Target, a 2Fe-2S iron-sulfur cluster binding domain-containing protein from Gammaproteobacteria: MPEGASARFIGKGTTVNEEFVVRLARSGTAVTVPAGGSILYSLLTAGIEVPYACGVGICGACEQSVLSGTPEHRDFVLSEEEQAAGRVLICCAGSRTPELELDL

Starting nanobody, numbered sequentially along its chain: QVQLVESGGGSVQAGGSLRLSCAASGSTESLNLLAWFRQAPGKGREGVAVIAGQPYYNDAVKGRFTISQDNAKNTLYLQMNSLKPEDTAMYYCAAGRIDDYYGGYPYGGPLDYWGQGTQVTVSS

Here is the predicted structure of the unmutated complex.
């Protein structure tokens, strides 16, 4: 595949995440995010409605809450304190853990 | 290969205005993700505004800054009005390509190209 054609996000940092699972605590659904993929894109492709706008980690419209797991933050909006409080921008974030649980 | 060169920075008093320009040269025809970032001393790089199909803004600048482009001149602009001391930073333009869309929303590749920056200083 051409390098710019993979299902991945942009944002700060260039490391491509390995595959991980996003669990949606309220619905009980799990969605696999492929290596280099986007949480946002993976949820939308699975038919799960979530808010979004810019898609590139600048506007904040895609913010969600993390209940468990450790996200890899790649946005240009959230402070370290806000990140520590469990806030994440799903259009650009990856995961440092094999699973993330979102309050969805 | 793409080169981005910012200009238009300077010093102004609070409440003033500046217009930043970012001239693009090289193989620019495929670039459709265009953004301004800023970095204050000792802080991380912060997104300011982006054109990704349409303009989007960081909440800190909404209503005061306007991003725009002139495709004929390969130039990206940032009009900055009602400037505040907290807007003091080095401003960078960046460009990349969005070539994946889902349901009409942008979903894209990296910002591959960055300028060297132009300094904006706002005194109280």
């Amino acid at each position: 595949m051409p390098e710019g054609a993979s299902a991945r996000f942009i944002g700060k940092g260039t490391t491509v995440n390995e595959e991980f699972v996003v669990r949606l605590a309220r619905s009980g659904t799990a969605v696999t995010v492929p290596a280099g993929g986007s949480i946002l894109y993976s949820l939308l492709t699975a038919g799960i409605e979530v808010p979004y706008a810019c898609g590139v980690g600048i506007c904040g419209a895609c913010e969600q809450s993390v209940l468990s797991g450790t996200p890899e933050h790649r946005d240009f909006v959230l402070s370290e304190e806000e990140q520590a409080a469990g806030r994440v921008l799903i259009c650009c974030a990856g995961s440092r853990t094999p699973e993330l649980e979102l309050d969805l | 290969q793409v080169q981005l060169v910012e200009s238009g920075g300077g010093s102004v008093q609070a409440g003033g205005s500046l217009r930043l320009s970012c001239a693009a040269s090289g193989s620019t025809e495929s670039l459709n993700l265009l953004a301004w970032f800023r970095q204050a001393p000792g802080k991380g790089r912060e997104g300011v505004a982006v054109i990704a199909g349409q303009p989007y803004y960081n909440d800190a600048v909404k209503g005061r800054f306007t991003i725009s482009q002139d495709n004929a001149k390969n130039t990206l602009y940032l009009q900055m009005n009602s400037l505040k001391p907290e807007d003091t930073a080095m401003y960078y333009c960046a460009a990349g390509r969005i070539d994946d869309y889902y349901g009409g929303y942008p979903y894209g590749g990296p910002l591959d190209y960055w300028g060297q920056g132009t300094q904006v200083t706002v005194s109280s």

All structures and binding outcomes here are computed, and only experiments could confirm them.

## Variant 1: Y56N

In CDR2, binder Y56 rests against target A53 and C54. Is Y56N an upgrade on the starting design?

Result: No, it is a predicted downgrade. The variant has no reliable modelled pose, suggesting that a small polar amide cannot replace the broad aromatic ring on this target loop. The starting design remains the running best.

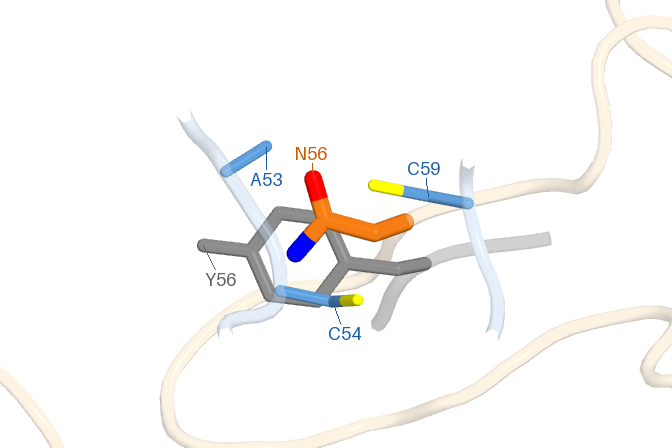
Y56N near target A53, C54 and C59, with the old side chain gray, the new one orange and target residues blue. In every panel, a dashed line is a polar contact in that particular model; the text follows the consensus of the predictions, so the two can differ.

## Variant 2: G108S

Binder G108, in CDR3, grazes target R8, F9 and I10. Does the G108S variant hold on to the target more tightly?

Result: Seemingly not; its predicted grip stays similar. Serine settles against target I10, but so small a side chain probably buries little extra surface. The mutation is not kept.

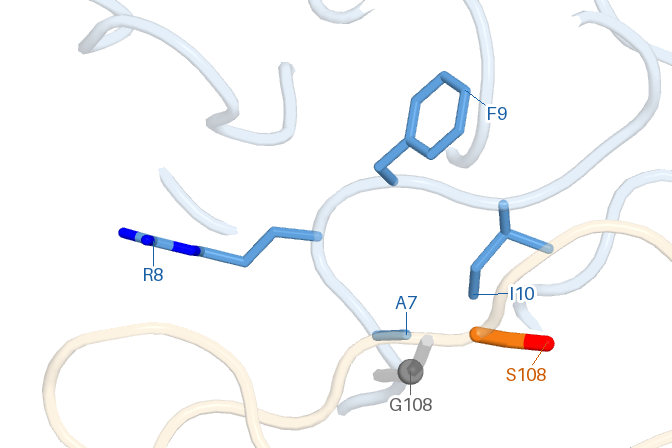
G108S beside target A7, R8, F9 and I10.

## Variant 3: Y102I

Binder Y102, in CDR3, lies on target helix residues Y41, L44 and T45, and hydrogen-bonds to the T45 backbone. Would Y102I hurt how this binder sticks?

Result: No, it is predicted to have no real effect. Isoleucine retains target Y41 and L44 but loses T45, and as the pose shifts, binder Y107 loses its hydrogen bond to the target R8 backbone. Hydrophobic contact may be enough here. Tyrosine stays.

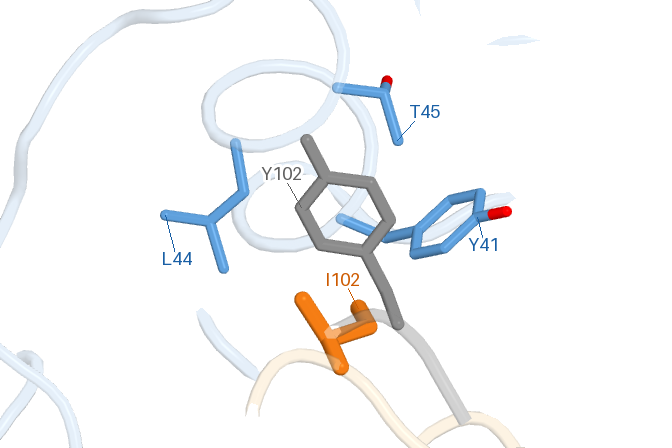
Y102I with target Y41, L44 and T45.

## Variant 4: A35E

Binder A35, in CDR1, only just reaches target I58. Would you expect A35E to destabilise the complex?

Result: Yes, the complex is predicted to be greatly destabilised, and no dependable pose emerges. Glutamate probably brings both bulk and a poorly solvated charge beside a hydrophobic side chain. The variant is dropped.

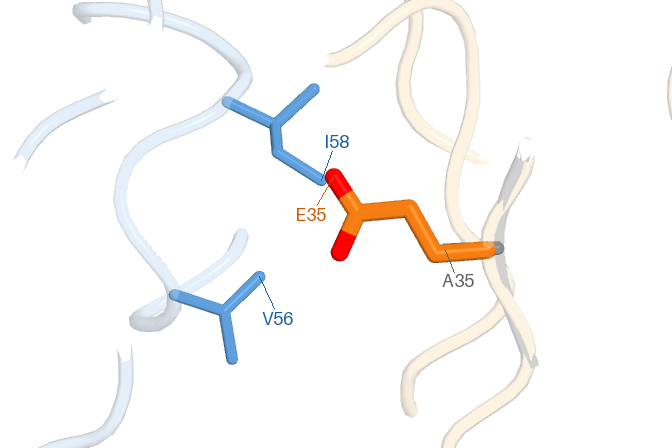
A35E laid onto the earlier design's pose, near target V56 and I58.

## Variant 5: Y56R

Binder Y56 covers target A53 and C54. Relative to the running best, would Y56R be expected to raise or lower binding?

Result: Lower it sharply, according to the prediction, which yields no trustworthy pose. Arginine is large, but its flexible, charged side chain seems a poor substitute for a ring on these small, largely nonpolar residues. Tyrosine stays.

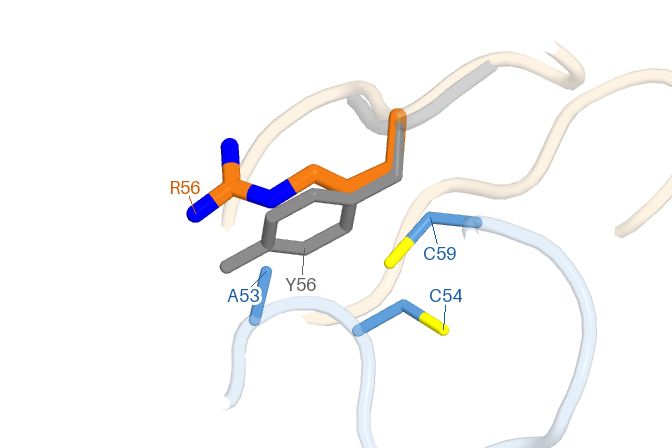
Y56R overlaid on the earlier pose, with target A53, C54 and C59.

## Variant 6: A52V

Binder A52, in CDR2, brushes target C54. What effect does A52V have on affinity?

Result: Predicted affinity increases. Valine sits firmly against target C54, and its extra methyl groups plausibly fill space that alanine leaves open. The gain comes despite a pose shift that separates binder L33 from target V56 and breaks binder Y107's hydrogen bond to the target R8 backbone. This variant becomes the running best.

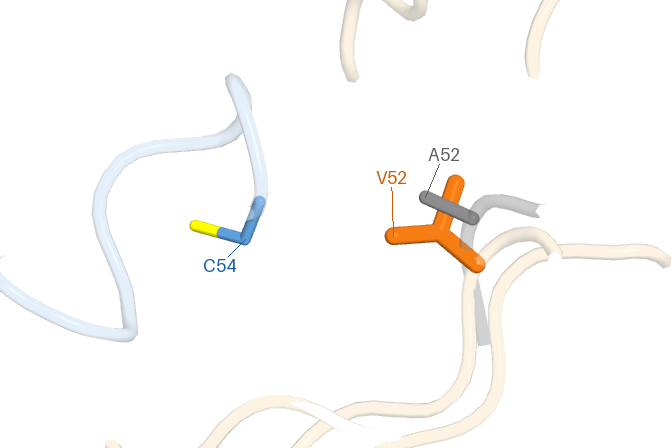
A52V next to target C54.

## Variant 7: Y105W

Binder Y105, in CDR3, nestles against target Y41, L44 and Y52. Is Y105W an upgrade?

Result: No, more of a predicted sidegrade. In a shifted pose, tryptophan meets target V56 and C92 instead. Binder L33 regains target V56, while binder Y107 leaves target S38. The exchanged contacts appear to balance out, and the running best is unchanged.

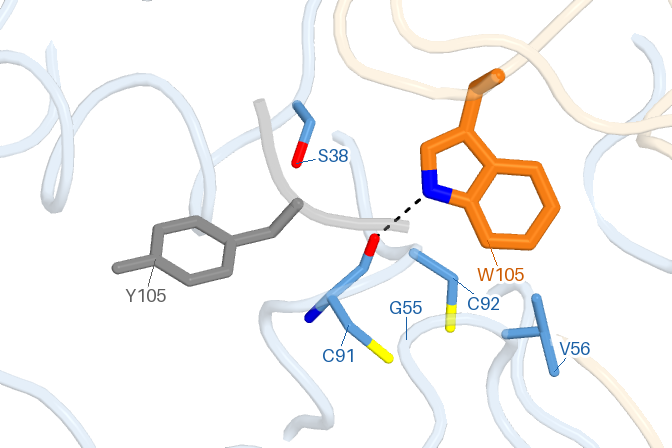
Y105W near target S38, V56 and C92, with the old binder laid onto the new pose.

## Variant 8: G108M

Binder G108 now lightly touches target F9 and I10. Does the G108M variant hold on more tightly?

Result: Seemingly not; its modelled grip stays similar. The pose moves, methionine reaches target G11, V56, R74 and C92, and binder L33 returns to target V56. The cost of ordering a flexible side chain may offset these contacts. Glycine stays.

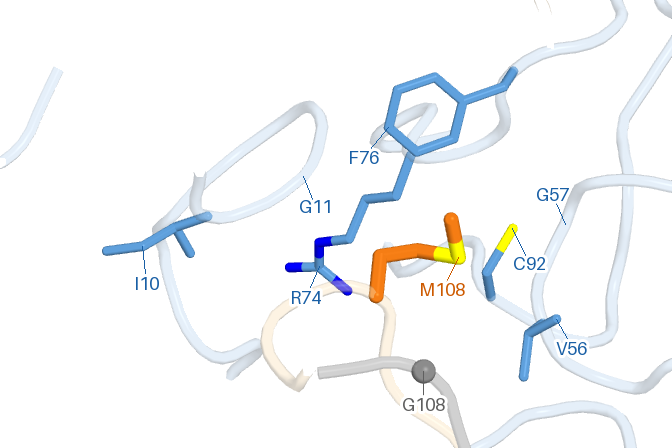
G108M among target I10, G11, V56, R74 and C92.

## Variant 9: P110N and L111W

Binder P110 and L111, in CDR3, make no consistent contact with the target. Would P110N with L111W hurt how the binder sticks?

Result: No, the pair is actually predicted to help. The pose adjusts, with binder N110 skimming target I10 and binder W111 lying on target I58 and F76. A large indole suits that hydrophobic patch, but removing proline may also relax the loop, so neither mutation can take sole credit. Both join A52V in the running best.

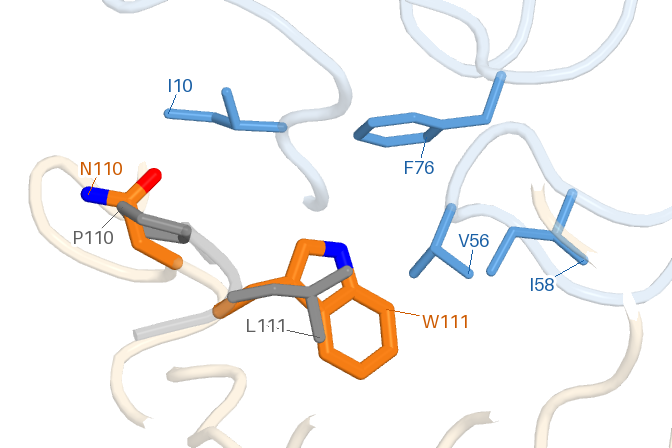
P110N and L111W with target I10, V56, I58 and F76.

## Variant 10: G104S

Binder G104, in CDR3, has no lasting target contact. Would you expect G104S to destabilise the complex?

Result: No, the complex is predicted to be stabilised. Serine has no lasting contact either, but the pose changes: binder Y102 gains target T45, and binder Y105 meets target L40 and hydrogen-bonds to S38. Being less flexible than glycine, serine may favor a loop shape that positions both tyrosines. G104S enters the running best.

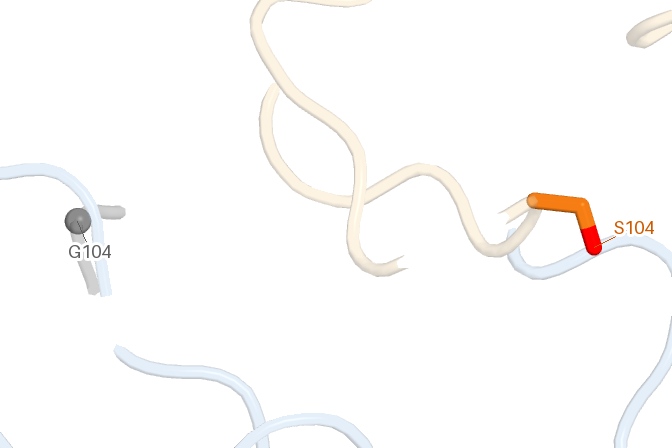
G104S, with the old binder laid onto the new pose and no target residue close enough to draw.

## Variant 11: Y101G

Binder Y101, in CDR3, does not steadily touch the target. Relative to the running best, would Y101G raise or lower binding?

Result: It is expected to lower it greatly. Glycine adds no contact, and in the altered pose binder Y105 loses target L40, G55 and its hydrogen bond to S38. Binder Y101 probably supports the loop's shape, which a flexible glycine cannot do. The variant is dropped.

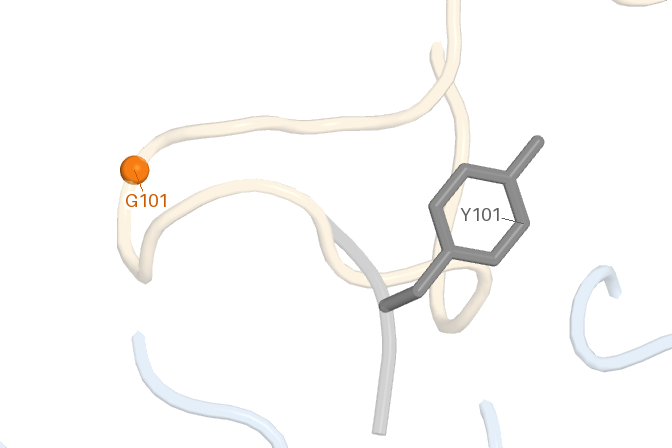
Y101G, with the old binder overlaid on the new pose and no target residue in range.

## Variant 12: D59L

Binder D59, in CDR2, makes glancing contact with target C59. How does D59L affect affinity?

Result: Computed affinity decreases steeply. Leucine still only grazes target C59, but the pose shifts. Binder I98 gains target V56, while binder Y102 loses target T45 and binder Y105 loses target L40 and the S38 hydrogen bond. The local contacts do not explain this rearrangement. Aspartate stays.

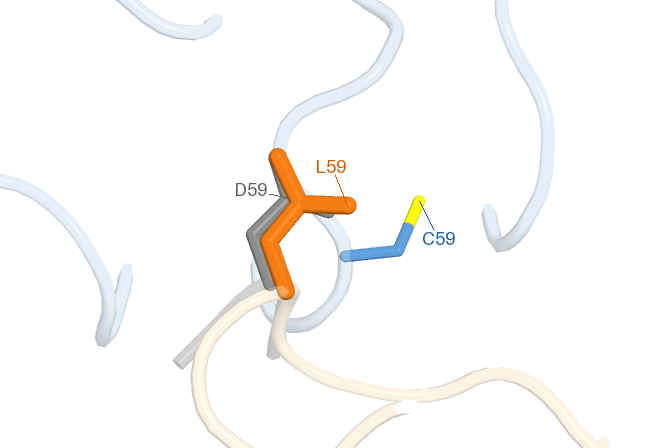
D59L beside target C59.

## Variant 13: D100Y and S104G

Neither D100 nor S104, in the binder's CDR3, consistently contacts the target. Is D100Y with S104G an upgrade?

Result: No, it is a predicted downgrade. The new tyrosine merely brushes target A7. The contacts gained in variant 10, with target T45, L40 and S38, all disappear. That fits the reversal of G104S, though D100Y may also contribute. Neither mutation is kept.

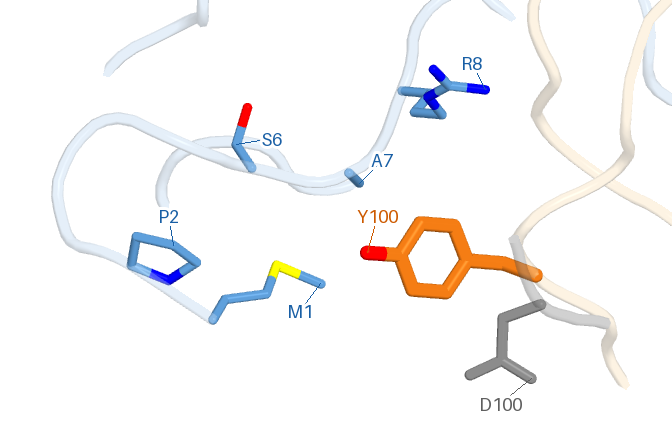
D100Y near target M1, P2, S6, A7 and R8.

## Variant 14: Y56D

Binder Y56 still rests on target A53 and C54. Does the Y56D variant hold on more tightly?

Result: Seemingly not; its predicted grip loosens. Aspartate touches the same residues, but a short, charged side chain probably covers them less well and is costly to strip of water. As with asparagine and arginine, the ring seems to be missed. Tyrosine stays.

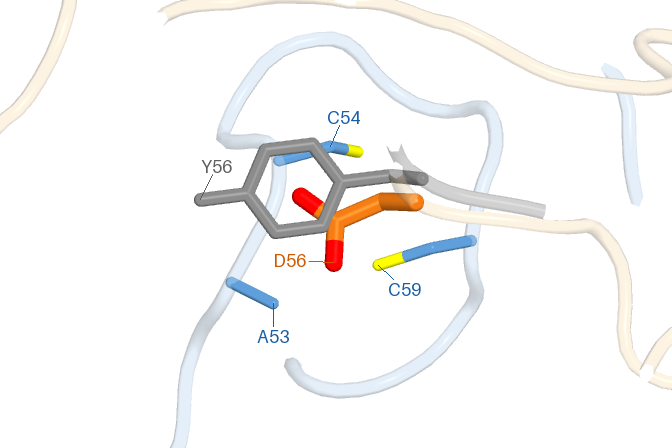
Y56D with target A53, C54 and C59.

## Variant 15: N58I

Binder N58, in CDR2, lightly contacts target I58, C59, F76 and V77. Would N58I hurt how the binder sticks?

Result: Yes, it is predicted to hurt badly. Isoleucine grazes only target I58. As the pose moves, binder W114 meets target F76, but binder G109 loses its backbone hydrogen bond with target F9. A branched side chain may fit poorly here despite the hydrophobic neighbors. Asparagine stays.

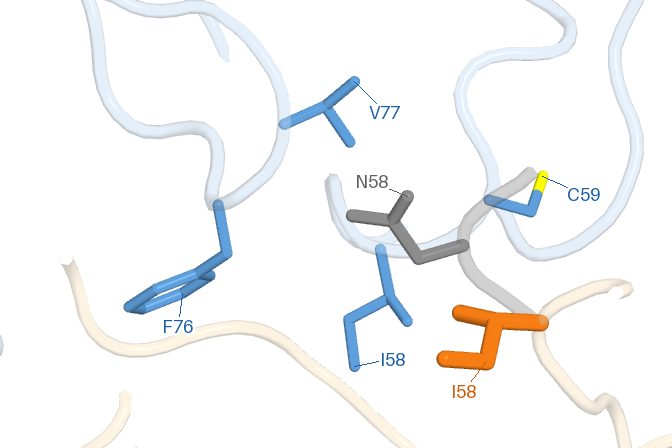
Binder mutation N58I near target I58, C59, F76 and V77.

## Variant 16: D100Y

Binder D100 has no stable target contact. Would you expect D100Y alone to destabilise the complex?

Result: Yes, the modelled complex is less stable. Tyrosine finds no steady partner, binder Y102 loses target T45, and binder Y105 loses target G55 and a hydrogen bond to the C91 backbone. Since binder S104 is present this time, aspartate appears to have its own role in arranging CDR3. It stays.

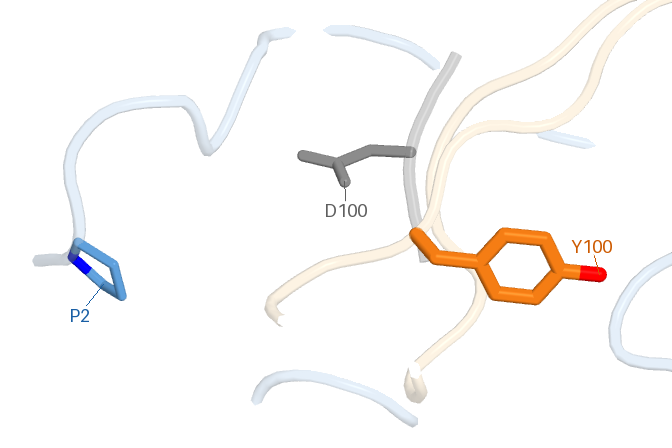
D100Y with target P2.

## Variant 17: D59L and Y101G

Binder D59 skims target C59, while binder Y101 lacks a regular target partner. Relative to the running best, would D59L with Y101G raise or lower binding?

Result: Lower it, by a large predicted margin, with no reliable pose. Each mutation is strongly unfavorable alone, and neither appears to compensate for the other. The running best stands.

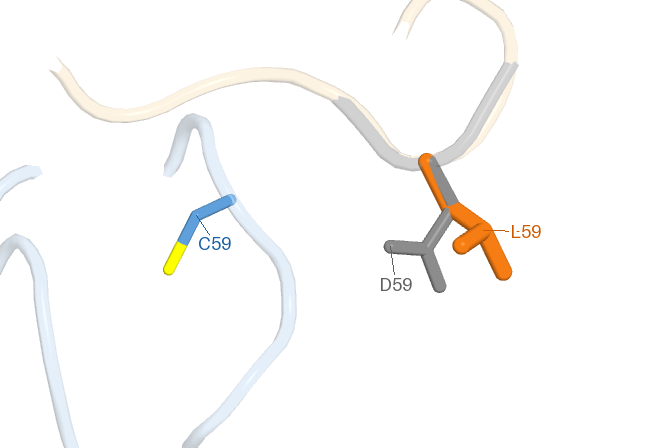
D59L near target C59, with the variant laid onto the earlier pose.

## Variant 18: D99Y and Y102E

In CDR3, binder D99 lies against target R8, and binder Y102 against target Y41, L44 and T45. What do D99Y and Y102E together do to affinity?

Result: Predicted affinity decreases. Neither new residue keeps a steady contact, and binder Y105 loses target G55 and its hydrogen bonds to S38 and C91. Removing a negative charge near arginine could be responsible, as could adding one at a largely hydrophobic helix face. Both mutations are dropped.

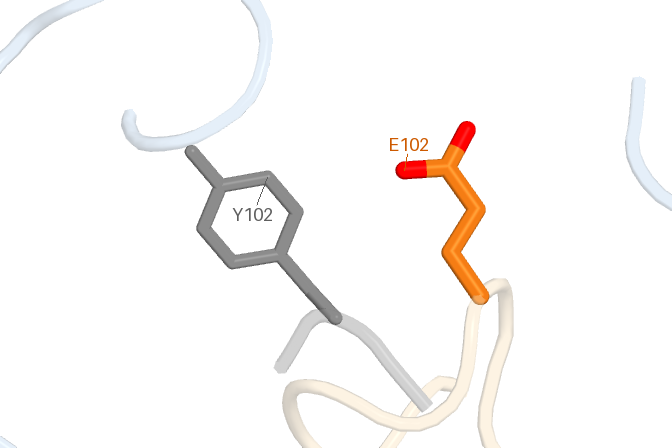
Y102E, with the old binder laid onto the new pose and no target residue near enough to show.

## Variant 19: G109V

Binder G109, in CDR3, forms a backbone-to-backbone hydrogen bond with target F9. Is G109V an upgrade?

Result: No, it is a large predicted downgrade. In a changed pose, valine's backbone bonds instead to those of target G55 and C91, and the residue presses on target V56 and C92. Binder Y105 loses target L40, G55 and the S38 hydrogen bond. The earlier loop path probably depends on glycine's small size or backbone freedom. Glycine stays.

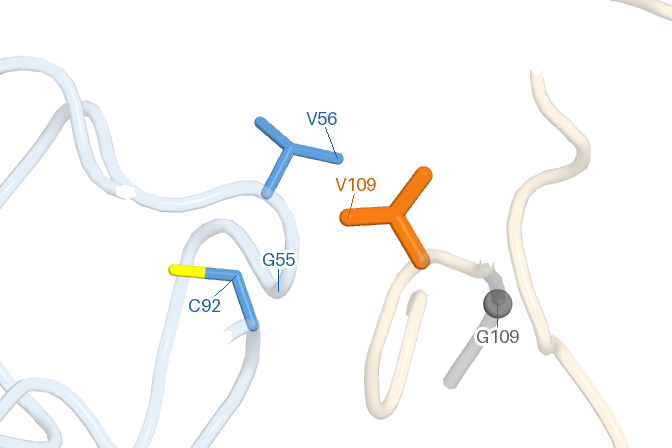
G109V with target G55, V56 and C92, the old binder overlaid on the new pose.

## The final design

The overall best carries A52V, G104S, P110N and L111W. It has a confidently modelled interface and is predicted to bind far better than the starting design.

Final sequence: QVQLVESGGGSVQAGGSLRLSCAASGSTESLNLLAWFRQAPGKGREGVAVIVGQPYYNDAVKGRFTISQDNAKNTLYLQMNSLKPEDTAMYYCAAGRIDDYYGSYPYGGNWDYWGQGTQVTVSS

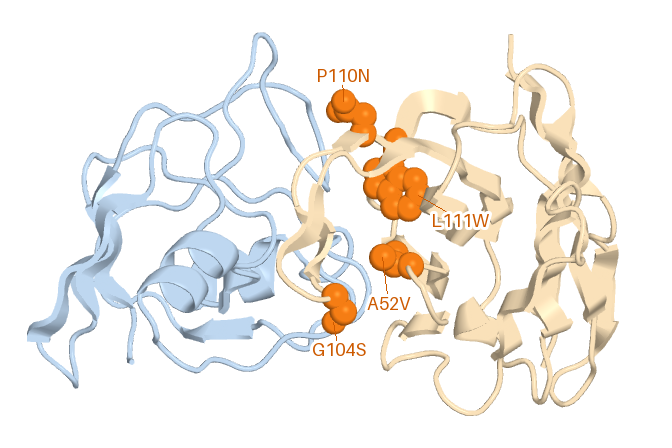
The final complex, with the target pale blue, the binder pale orange and side chains that differ from the start as orange spheres.

## What this target wants from a binder

The predictions favor aromatic and hydrophobic side chains on the target's loops. Binder F37 and W111 share target I58 and F76, binder V50 covers target V56 and I58, and binder Y56 covers target A53 and C54. Valine is preferred to alanine at binder position 52.

In CDR3, binder Y102, Y105 and Y107 gather around the helix bearing target Y41, with Y105 also hydrogen-bonding to target S38 and the C91 backbone. Binder I98 and P106 meet target I10, and binder D99 meets target R8. Backbone hydrogen bonds link binder G47 and G109 to target F76 and F9, respectively. Earlier designs tolerate Y102I, Y105W, G108S and G108M without predicted gain, so added contacts do not guarantee improvement.

The predictions also favor keeping binder N58, D59, D100, Y101 and S104, which touch the target little or not at all but may position the residues that do. They argue against glutamate at binder position 35, against trading the Y56 ring for an amide or a charge, and against valine at position 109.